Scientist: What is the target, and where does the antibody sit?

Colleague: It is a Streptomyces SUKH-3 domain-containing protein, possibly just one domain of it. The site spans strands, loops and a helix, mixing aromatic and charged residues. All structures and outcomes here are computed, not measured.

Scientist: The target sequence is MDFTSGLTPTTMAALRLAGWFPGRCVDVSSDVQSLEGQGYVPSPVTTDFLASFRGLKIGPAREDGPNFINGEPFFVDAVGVGGRHQDEASVIGSVIGGSWFPVGWWLSYSHVFMRQDGAVAAYANGLIWSLGSTPGEGLDLMVSADRPLICVHAPNGMKPWPK

The starting Fv is VH: QVQLKESGPGLVAPSQSLSITCTVSGFSLDDYAVSWIRQPPGKGLEWLGVIFAQGFTLYNSAFLSRLSISKDNSKSQVFLKMNSLQTDDTAIYYCVRRRGSRMDVWGAGTTVTVSS VL: DVLMTQTPLSLPVSLGDQASISCRSSQSFSPLIADYLLEWYLQKPGQSPQLLIYKASNRFSGVPDRFSGSGSGTDFTLKINRVEAEDLGLYYCFQRGEKDSTFGGGTKLEIK

In silico complex, binder last:
Amino acid sequence: MDFTSGLTPTTMAALRLAGWFPGRCVDVSSDVQSLEGQGYVPSPVTTDFLASFRGLKIGPAREDGPNFINGEPFFVDAVGVGGRHQDEASVIGSVIGGSWFPVGWWLSYSHVFMRQDGAVAAYANGLIWSLGSTPGEGLDLMVSADRPLICVHAPNGMKPWPK
Amino acid sequence: QVQLKESGPGLVAPSQSLSITCTVSGFSLDDYAVSWIRQPPGKGLEWLGVIFAQGFTLYNSAFLSRLSISKDNSKSQVFLKMNSLQTDDTAIYYCVRRRGSRMDVWGAGTTVTVSS
Amino acid sequence: DVLMTQTPLSLPVSLGDQASISCRSSQSFSPLIADYLLEWYLQKPGQSPQLLIYKASNRFSGVPDRFSGSGSGTDFTLKINRVEAEDLGLYYCFQRGEKDSTFGGGTKLEIK
Repeated sequence: MDFTSGLTPTTMAALRLAGWFPGRCVDVSSDVQSLEGQGYVPSPVTTDFLASFRGLKIGPAREDGPNFINGEPFFVDAVGVGGRHQDEASVIGSVIGGSWFPVGWWLSYSHVFMRQDGAVAAYANGLIWSLGSTPGEGLDLMVSADRPLICVHAPNGMKPWPK
Repeated sequence: QVQLKESGPGLVAPSQSLSITCTVSGFSLDDYAVSWIRQPPGKGLEWLGVIFAQGFTLYNSAFLSRLSISKDNSKSQVFLKMNSLQTDDTAIYYCVRRRGSRMDVWGAGTTVTVSS
Repeated sequence: DVLMTQTPLSLPVSLGDQASISCRSSQSFSPLIADYLLEWYLQKPGQSPQLLIYKASNRFSGVPDRFSGSGSGTDFTLKINRVEAEDLGLYYCFQRGEKDSTFGGGTKLEIK
């Protein structure tokens, strides 16, 4: 799949700086098989996303984004997230539907998941953030902070991130 | 100029609660996280926890049952509360601004002595 | 859960010496992110700590180029090329974790 169609120039530059190139395809079959054995449901979108970006530190474009402070990269590490956080994928599914597959770390304390259709969400200590309806929208947001974060779940008195 | 200033009780009896106020200036609590760190006399630095701009918190697991961090953005204040103090809670307590992932501006600290 | 082991605990030097401080993490993070989470701090006598190095090797604004950080994964080093009097004090490594963040035990850089 081509995840780069419609990306901003800033996000494209961040991908290249991270070591991405057109046609990058990492063998992720053992990672996906391991995660499937833990109860995650892979899809062509999630598998191809990991094949394109596994092992990369993507972004940020700068520390102080226009909508929020996004001074940390998105680290593509499905196995690292998935090994301990299957309960988080289940919670995301119960709140906003679908089956969610781990993809990486963002903002030190956030776990990033991708739905079977490519929607992207982050889980951080009970908060759930919608990062985009497509992988490209998620990448643009994490790299550039080019729009506000959308909190779709905030448990018991917790304020969403950011206002 | 970015500043953080801690204000605490100085002397507290064992088994009582500690309350410290961190007043910030030169930046907004809507935009930045604040960490709490302490240093017992003659010992190293100990990370206590953080409150993020959006208000969620993480705590050092050793303090999870007796520590809370809160804030009032309109007053530019962050609060540390620690229950069930013991003498080994004697320390200098710092509040620290986080910019992105790093702790870039530190308060001068406030000394808290736990003694009967 | 993460332990940060610093060596040496005390480092006596003469002014102008090269100094080297080691930090080892017990962490289980992948090498992909471990370096990004590693920082060094200096506490001069009577002062609050100050940031020196972040992301294992990036000097913070205003930090002299005689300071350098290196290493990756679990083993990290801070070097001071030519120690000056203003460099004396307590040095701490720090690593952010998933739930906790942890300082090393500290290294006192002092005159022989």

Numbering runs sequentially along each chain. What does VL I33S do in CDR-L1?

Colleague: It is predicted to destabilize the complex severely. Ile33 lies against the target's Phe75 and Trp105, and with serine no reliable pose emerges. A small polar group probably cannot cover those rings.

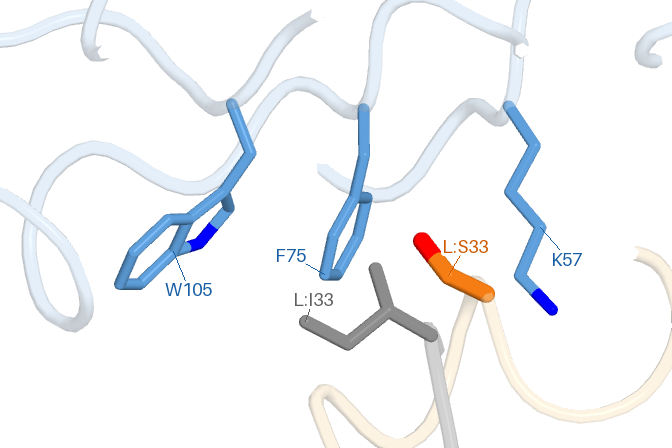
VL I33S near target Lys57, Phe75 and Trp105, with the old side chain gray, the new one orange and target residues blue. The close-ups each come from a single predicted structure, whose polar contacts are dashed; some don't hold up in repeat predictions, and the text doesn't count them.

Scientist: And VL K99L, in CDR-L3?

Colleague: That is inferior by the score. Lys99 has no lasting target contact, yet the pose becomes uncertain with leucine. The contacts don't explain why.

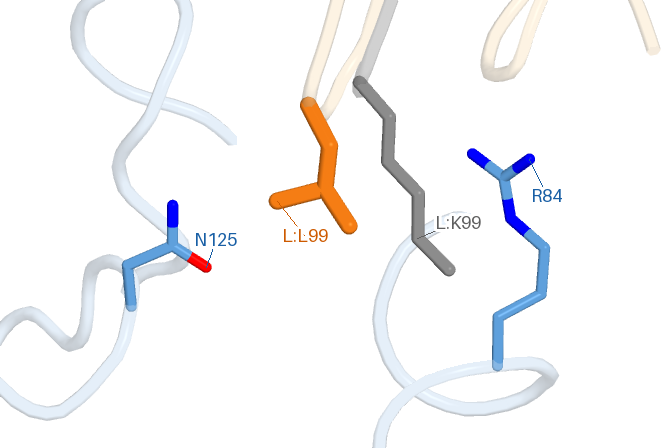
VL K99L with target Arg84 and Asn125.

Scientist: What about VH Q54P, in CDR-H2?

Colleague: It is predicted to stabilize the complex greatly, and becomes the incumbent. Gln54 touches the target's Pro160 and hydrogen-bonds to Trp161, whereas proline nestles against Tyr109 and Trp161. VH Ala53 also reaches Trp161 and VH Tyr32 gains a hydrogen bond to target Asp64, though VL Leu32 leaves Lys57. A rigid nonpolar ring plausibly suits this aromatic patch.

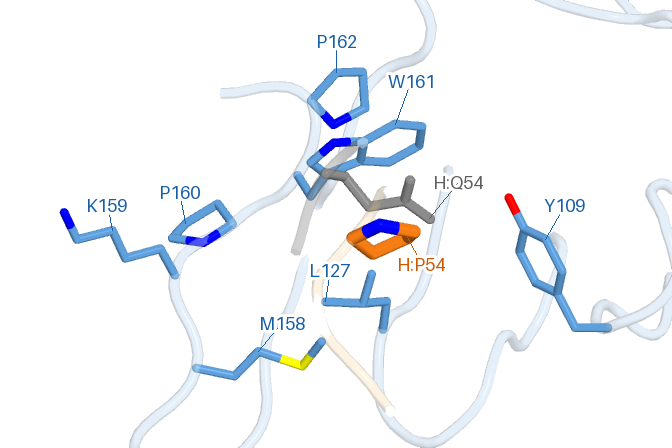
VH Q54P with target Tyr109, Pro160 and Trp161.

Scientist: Suppose we add VH D30S/T57V/R99E.

Colleague: The design is far inferior by the score. Position 30 only grazes the target's Trp161, and 57 stays out of contact. In CDR-H3, Arg99 loses its salt bridges to target Glu63 and Asp64, which glutamate would be expected to repel. That is my suspect, though the mutations come together.

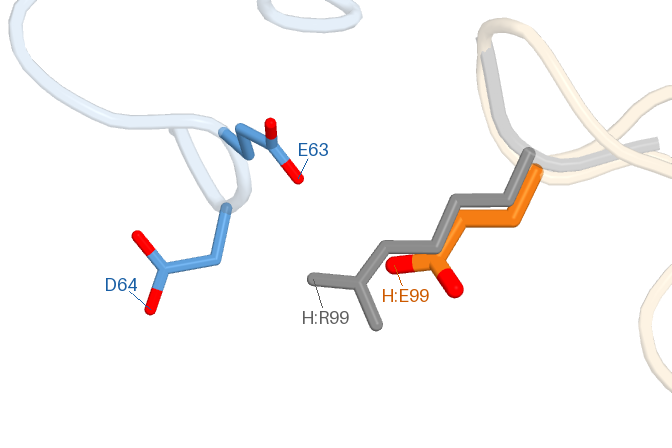
VH R99E with target Glu63 and Asp64.

Scientist: How does VH R99A fare alone?

Colleague: It is predicted to be very damaging. The same bridges vanish, along with VH Tyr32's bond to Asp64. Losing arginine is evidently costly even without an opposing charge.

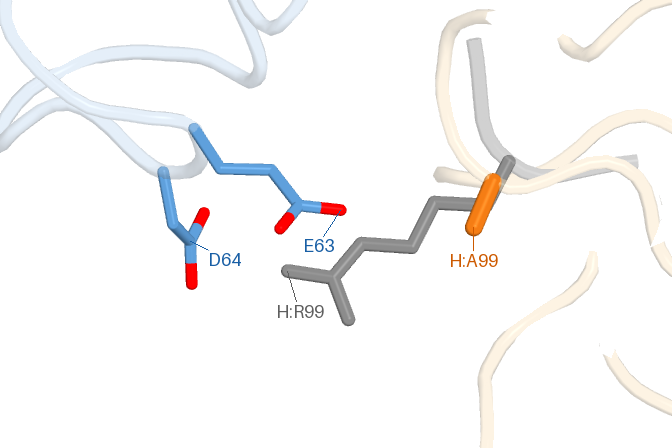
VH R99A with target Glu63 and Asp64.

Scientist: Take VH R99N with VL Y36F/E98Y.

Colleague: Strong destabilization is predicted. Asn99 also loses the acidic pair, while Phe36 in CDR-L1 keeps tyrosine's contacts with target Pro73 and Phe75. In CDR-L3, Glu98 forms a salt bridge to Arg84, hydrogen-bonds to His85 and touches Trp105; tyrosine trades all that for Tyr109. The blame can't be apportioned.

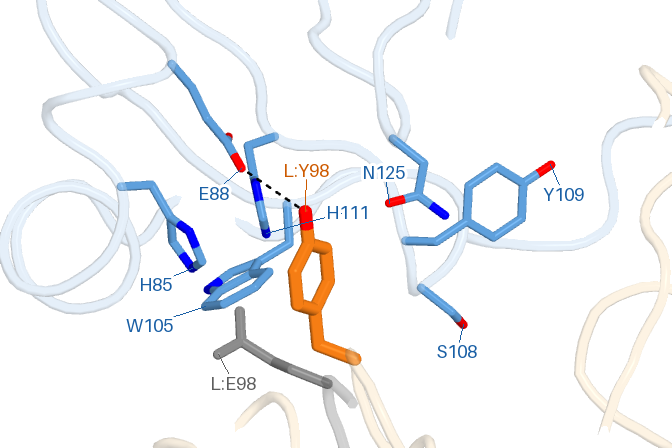
VL E98Y with target His85, Trp105 and Tyr109.

Scientist: And VH P54I/G100R with VL Y36P?

Colleague: By the score it is much inferior, with no dependable pose. It replaces the proline beside target Tyr109 and Trp161, enlarges a CDR-H3 glycine skimming Glu72, and removes the aromatic ring against Pro73 and Phe75. Any of these could matter.

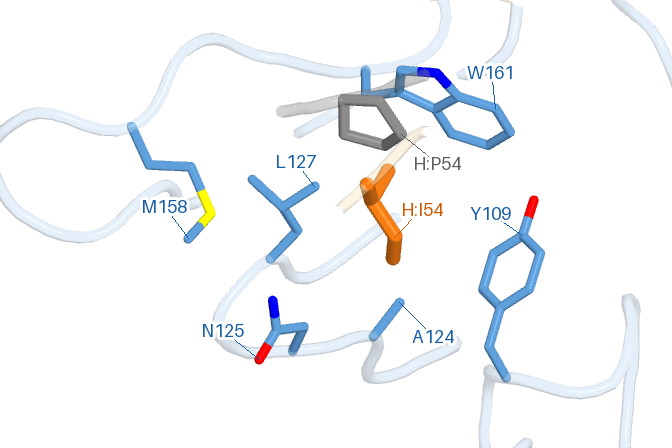
VH P54I with target Tyr109, Leu127 and Trp161.

Scientist: What happens with VH F52Y/F56E and VL R96L?

Colleague: They are predicted to be highly damaging, and the placement is unresolved. In the incumbent, both CDR-H2 phenylalanines touch the target's Tyr109, and Phe56 also meets Ala124, Asn125 and Met158. CDR-L3's Arg96 pairs with Glu72 and hydrogen-bonds to Ser108. Charging a packing residue and neutralizing a salt bridge could each hurt.

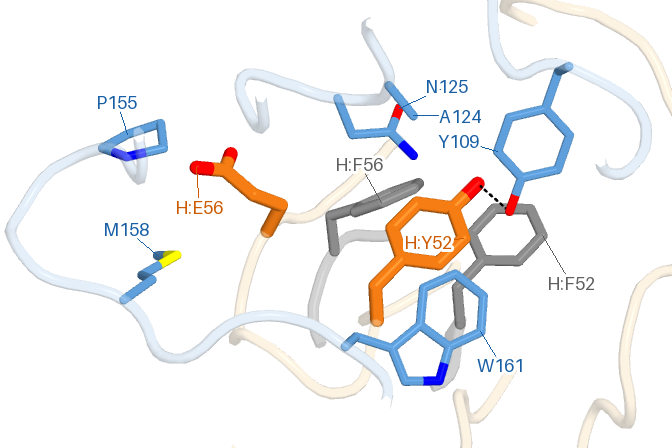
VH F52Y/F56E with target Tyr109, Asn125 and Met158.

Scientist: Consider VH R102L with VL Y36M/R96K.

Colleague: This is predicted to destabilize the complex heavily, leaving no trustworthy pose. Leucine cannot replace CDR-H3 Arg102's salt bridge to target Glu63, methionine lacks Tyr36's ring, and lysine keeps Arg96's charge with less reach. Their separate effects are unknown.

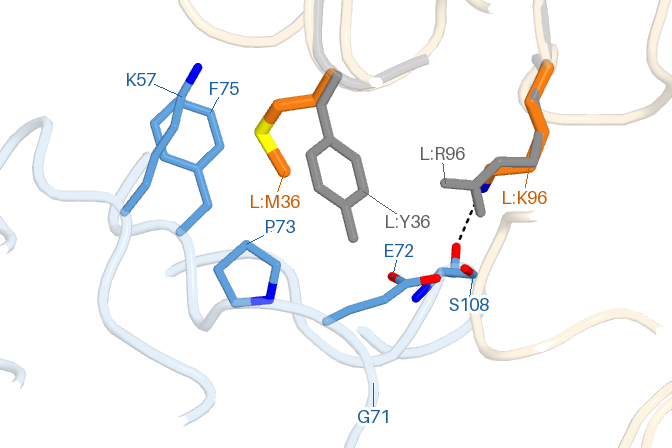
VL Y36M/R96K with target Glu72, Pro73, Phe75 and Ser108.

Scientist: What does VL I33D give?

Colleague: A design inferior by the score. Aspartate gains a salt bridge to target Lys57 but abandons Phe75 and Trp105, and VL Tyr36 also leaves Phe75. VH Arg98 newly engages Glu72 and Ser108. As with serine, polarity seems a poor substitute for nonpolar packing.

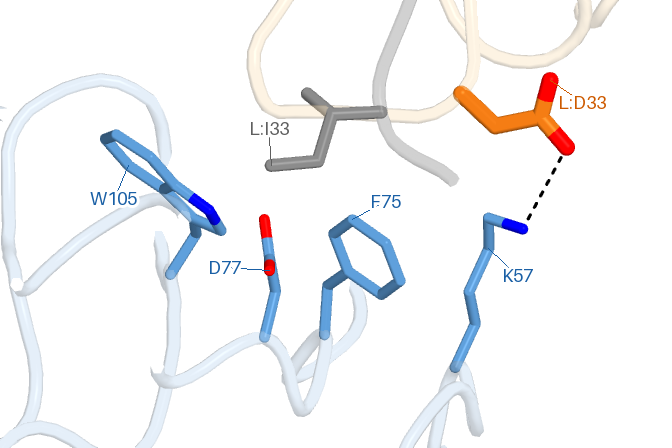
VL I33D with target Lys57, Phe75 and Trp105.

Scientist: And VH D30T/F56R/R99H?

Colleague: The combination is predicted to be very damaging, and no pose is convincing. Besides altering the peripheral Asp30, it removes Phe56's ring from beside target Tyr109 and swaps Arg99 for a shorter, mostly neutral residue. The Arg99 loss alone might suffice.

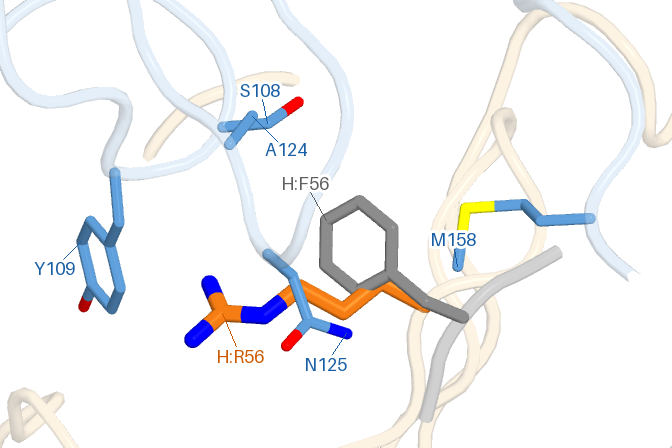
VH F56R with target Tyr109, Asn125 and Met158.

Scientist: How about VH A53P/T57S with VL D100E?

Colleague: That is predicted to be advantageous, and becomes the incumbent. Pro53 touches target Trp161, as alanine does, and neither VH 57 nor VL 100 holds a steady contact before or after. Adjacent prolines might stiffen CDR-H2, but the contacts offer little explanation and no single mutation earns the credit.

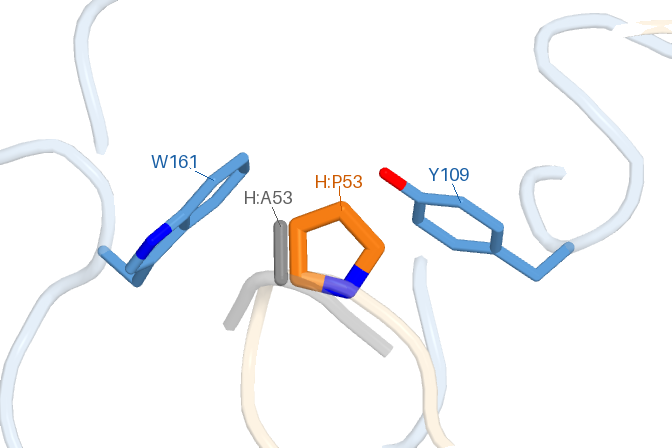
VH A53P with target Tyr109 and Trp161.

Scientist: What about VH G100R by itself?

Colleague: A large destabilization is predicted. Glycine just brushes the target's Gly71 and Glu72. Arginine reaches Glu63 and Asn70, but VH Pro54 and Phe56 both lose Tyr109. The bulk may shift the antibody away from that ring.

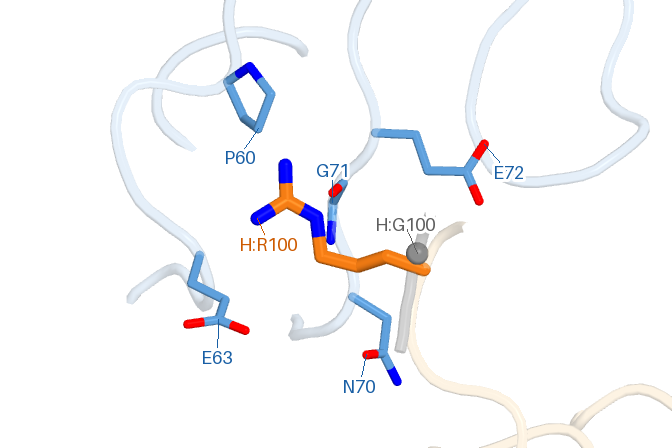
VH G100R with target Glu63, Asn70, Gly71 and Glu72.

Scientist: And reverting with VH P53A/P54Q and VL E100D?

Colleague: It is far inferior by the score. Positions 53 and 54 still touch target Trp161, but glutamine drops proline's contacts with Tyr109 and Leu127. VH Phe56 loses Tyr109 too, although VH Leu58 and VL Arg96 pick it up. This fits the isolated benefit of Pro54.

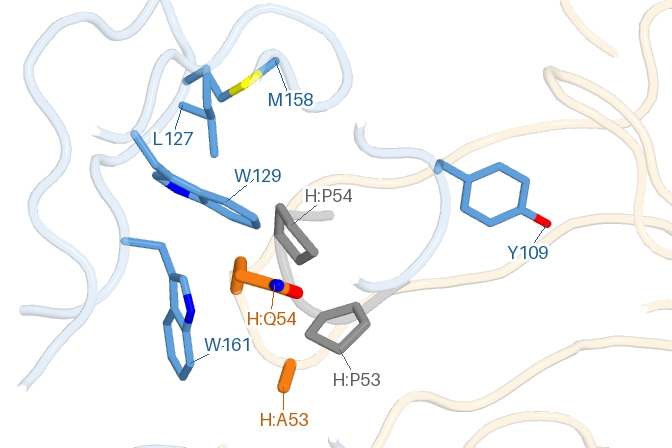
VH P53A/P54Q with target Tyr109, Leu127 and Trp161.

Scientist: Take VH Y32E/P53F with VL L32Y.

Colleague: Together they are predicted to be severely damaging. In CDR-H1, glutamate forfeits Tyr32's contacts with target Asp64 and Ile69, while Phe53 retains Trp161. In CDR-L1, Leu32 spans Gly55, Lys57, Phe75 and Asp77; tyrosine keeps Phe75 and makes a backbone hydrogen bond to Lys57. VH Arg99 also loses Glu63, so several causes are possible.

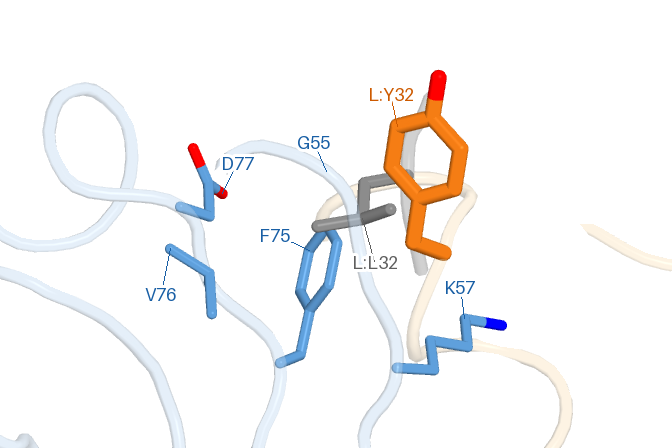
VL L32Y with target Gly55, Lys57, Phe75 and Asp77.

Scientist: And VH G100L with VL L32S/D35Q?

Colleague: This is predicted to destabilize the complex sharply. Leu100 contacts target Ile69, Gly71 and Glu72, but VH Pro54 loses Tyr109, as it does with Arg100. Ser32 retains only Lys57, and Gln35 gives up aspartate's salt bridge to that lysine. Crowding and a weakened CDR-L1 may both contribute.

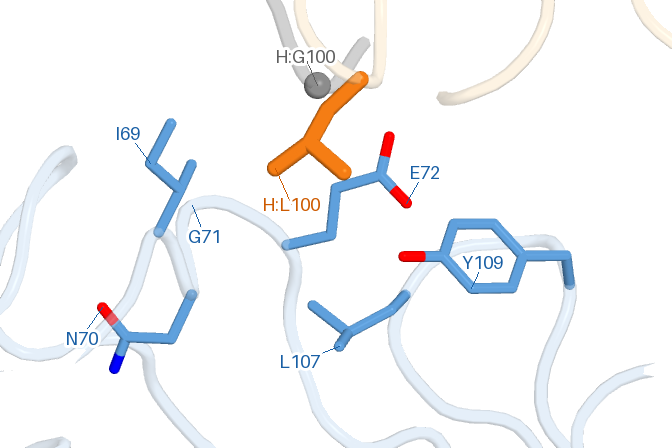
VH G100L with target Ile69, Gly71 and Glu72.

Scientist: Which design comes out best?

Colleague: The one carrying VH A53P/Q54P/T57S and VL D100E. It is far superior to the start by the score, with a confidently predicted interface.

Its sequence is VH: QVQLKESGPGLVAPSQSLSITCTVSGFSLDDYAVSWIRQPPGKGLEWLGVIFPPGFSLYNSAFLSRLSISKDNSKSQVFLKMNSLQTDDTAIYYCVRRRGSRMDVWGAGTTVTVSS VL: DVLMTQTPLSLPVSLGDQASISCRSSQSFSPLIADYLLEWYLQKPGQSPQLLIYKASNRFSGVPDRFSGSGSGTDFTLKINRVEAEDLGLYYCFQRGEKESTFGGGTKLEIK

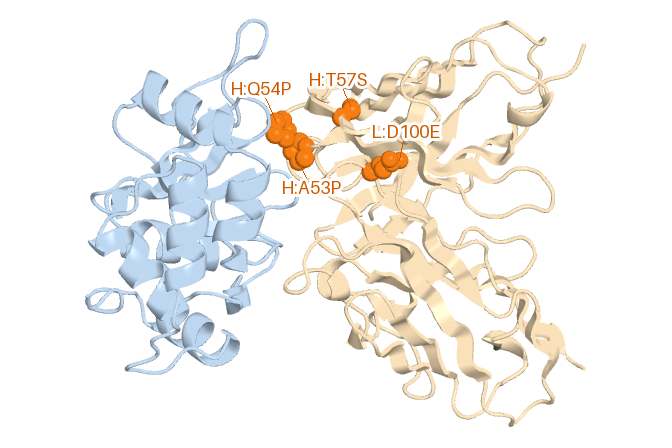
The final complex, target pale blue and binder pale orange, with side chains that differ from the start as orange spheres.

Scientist: What does this target want from a binder?

Colleague: The predictions favor proline at VH 54 against target Tyr109, Leu127 and Trp161, arginine at VH 99 for Glu63 and Asp64, and a nonpolar residue such as isoleucine at VL 33 against Phe75. Single mutations support these, and also keeping VH Gly100 and VL Lys99.

Evidence from combined mutations is weaker, but favors aromatics at VH 32, 52 and 56 and VL 36, and leucine at VL 32. It also favors matched charges: VH Arg102 with target Glu63, VL Arg96 with Glu72, VL Asp35 with Lys57 and VL Glu98 with Arg84. The predictions disfavor bulk at VH 100, polarity at VL 33 and any loss of VH Arg99, even when new contacts appear elsewhere.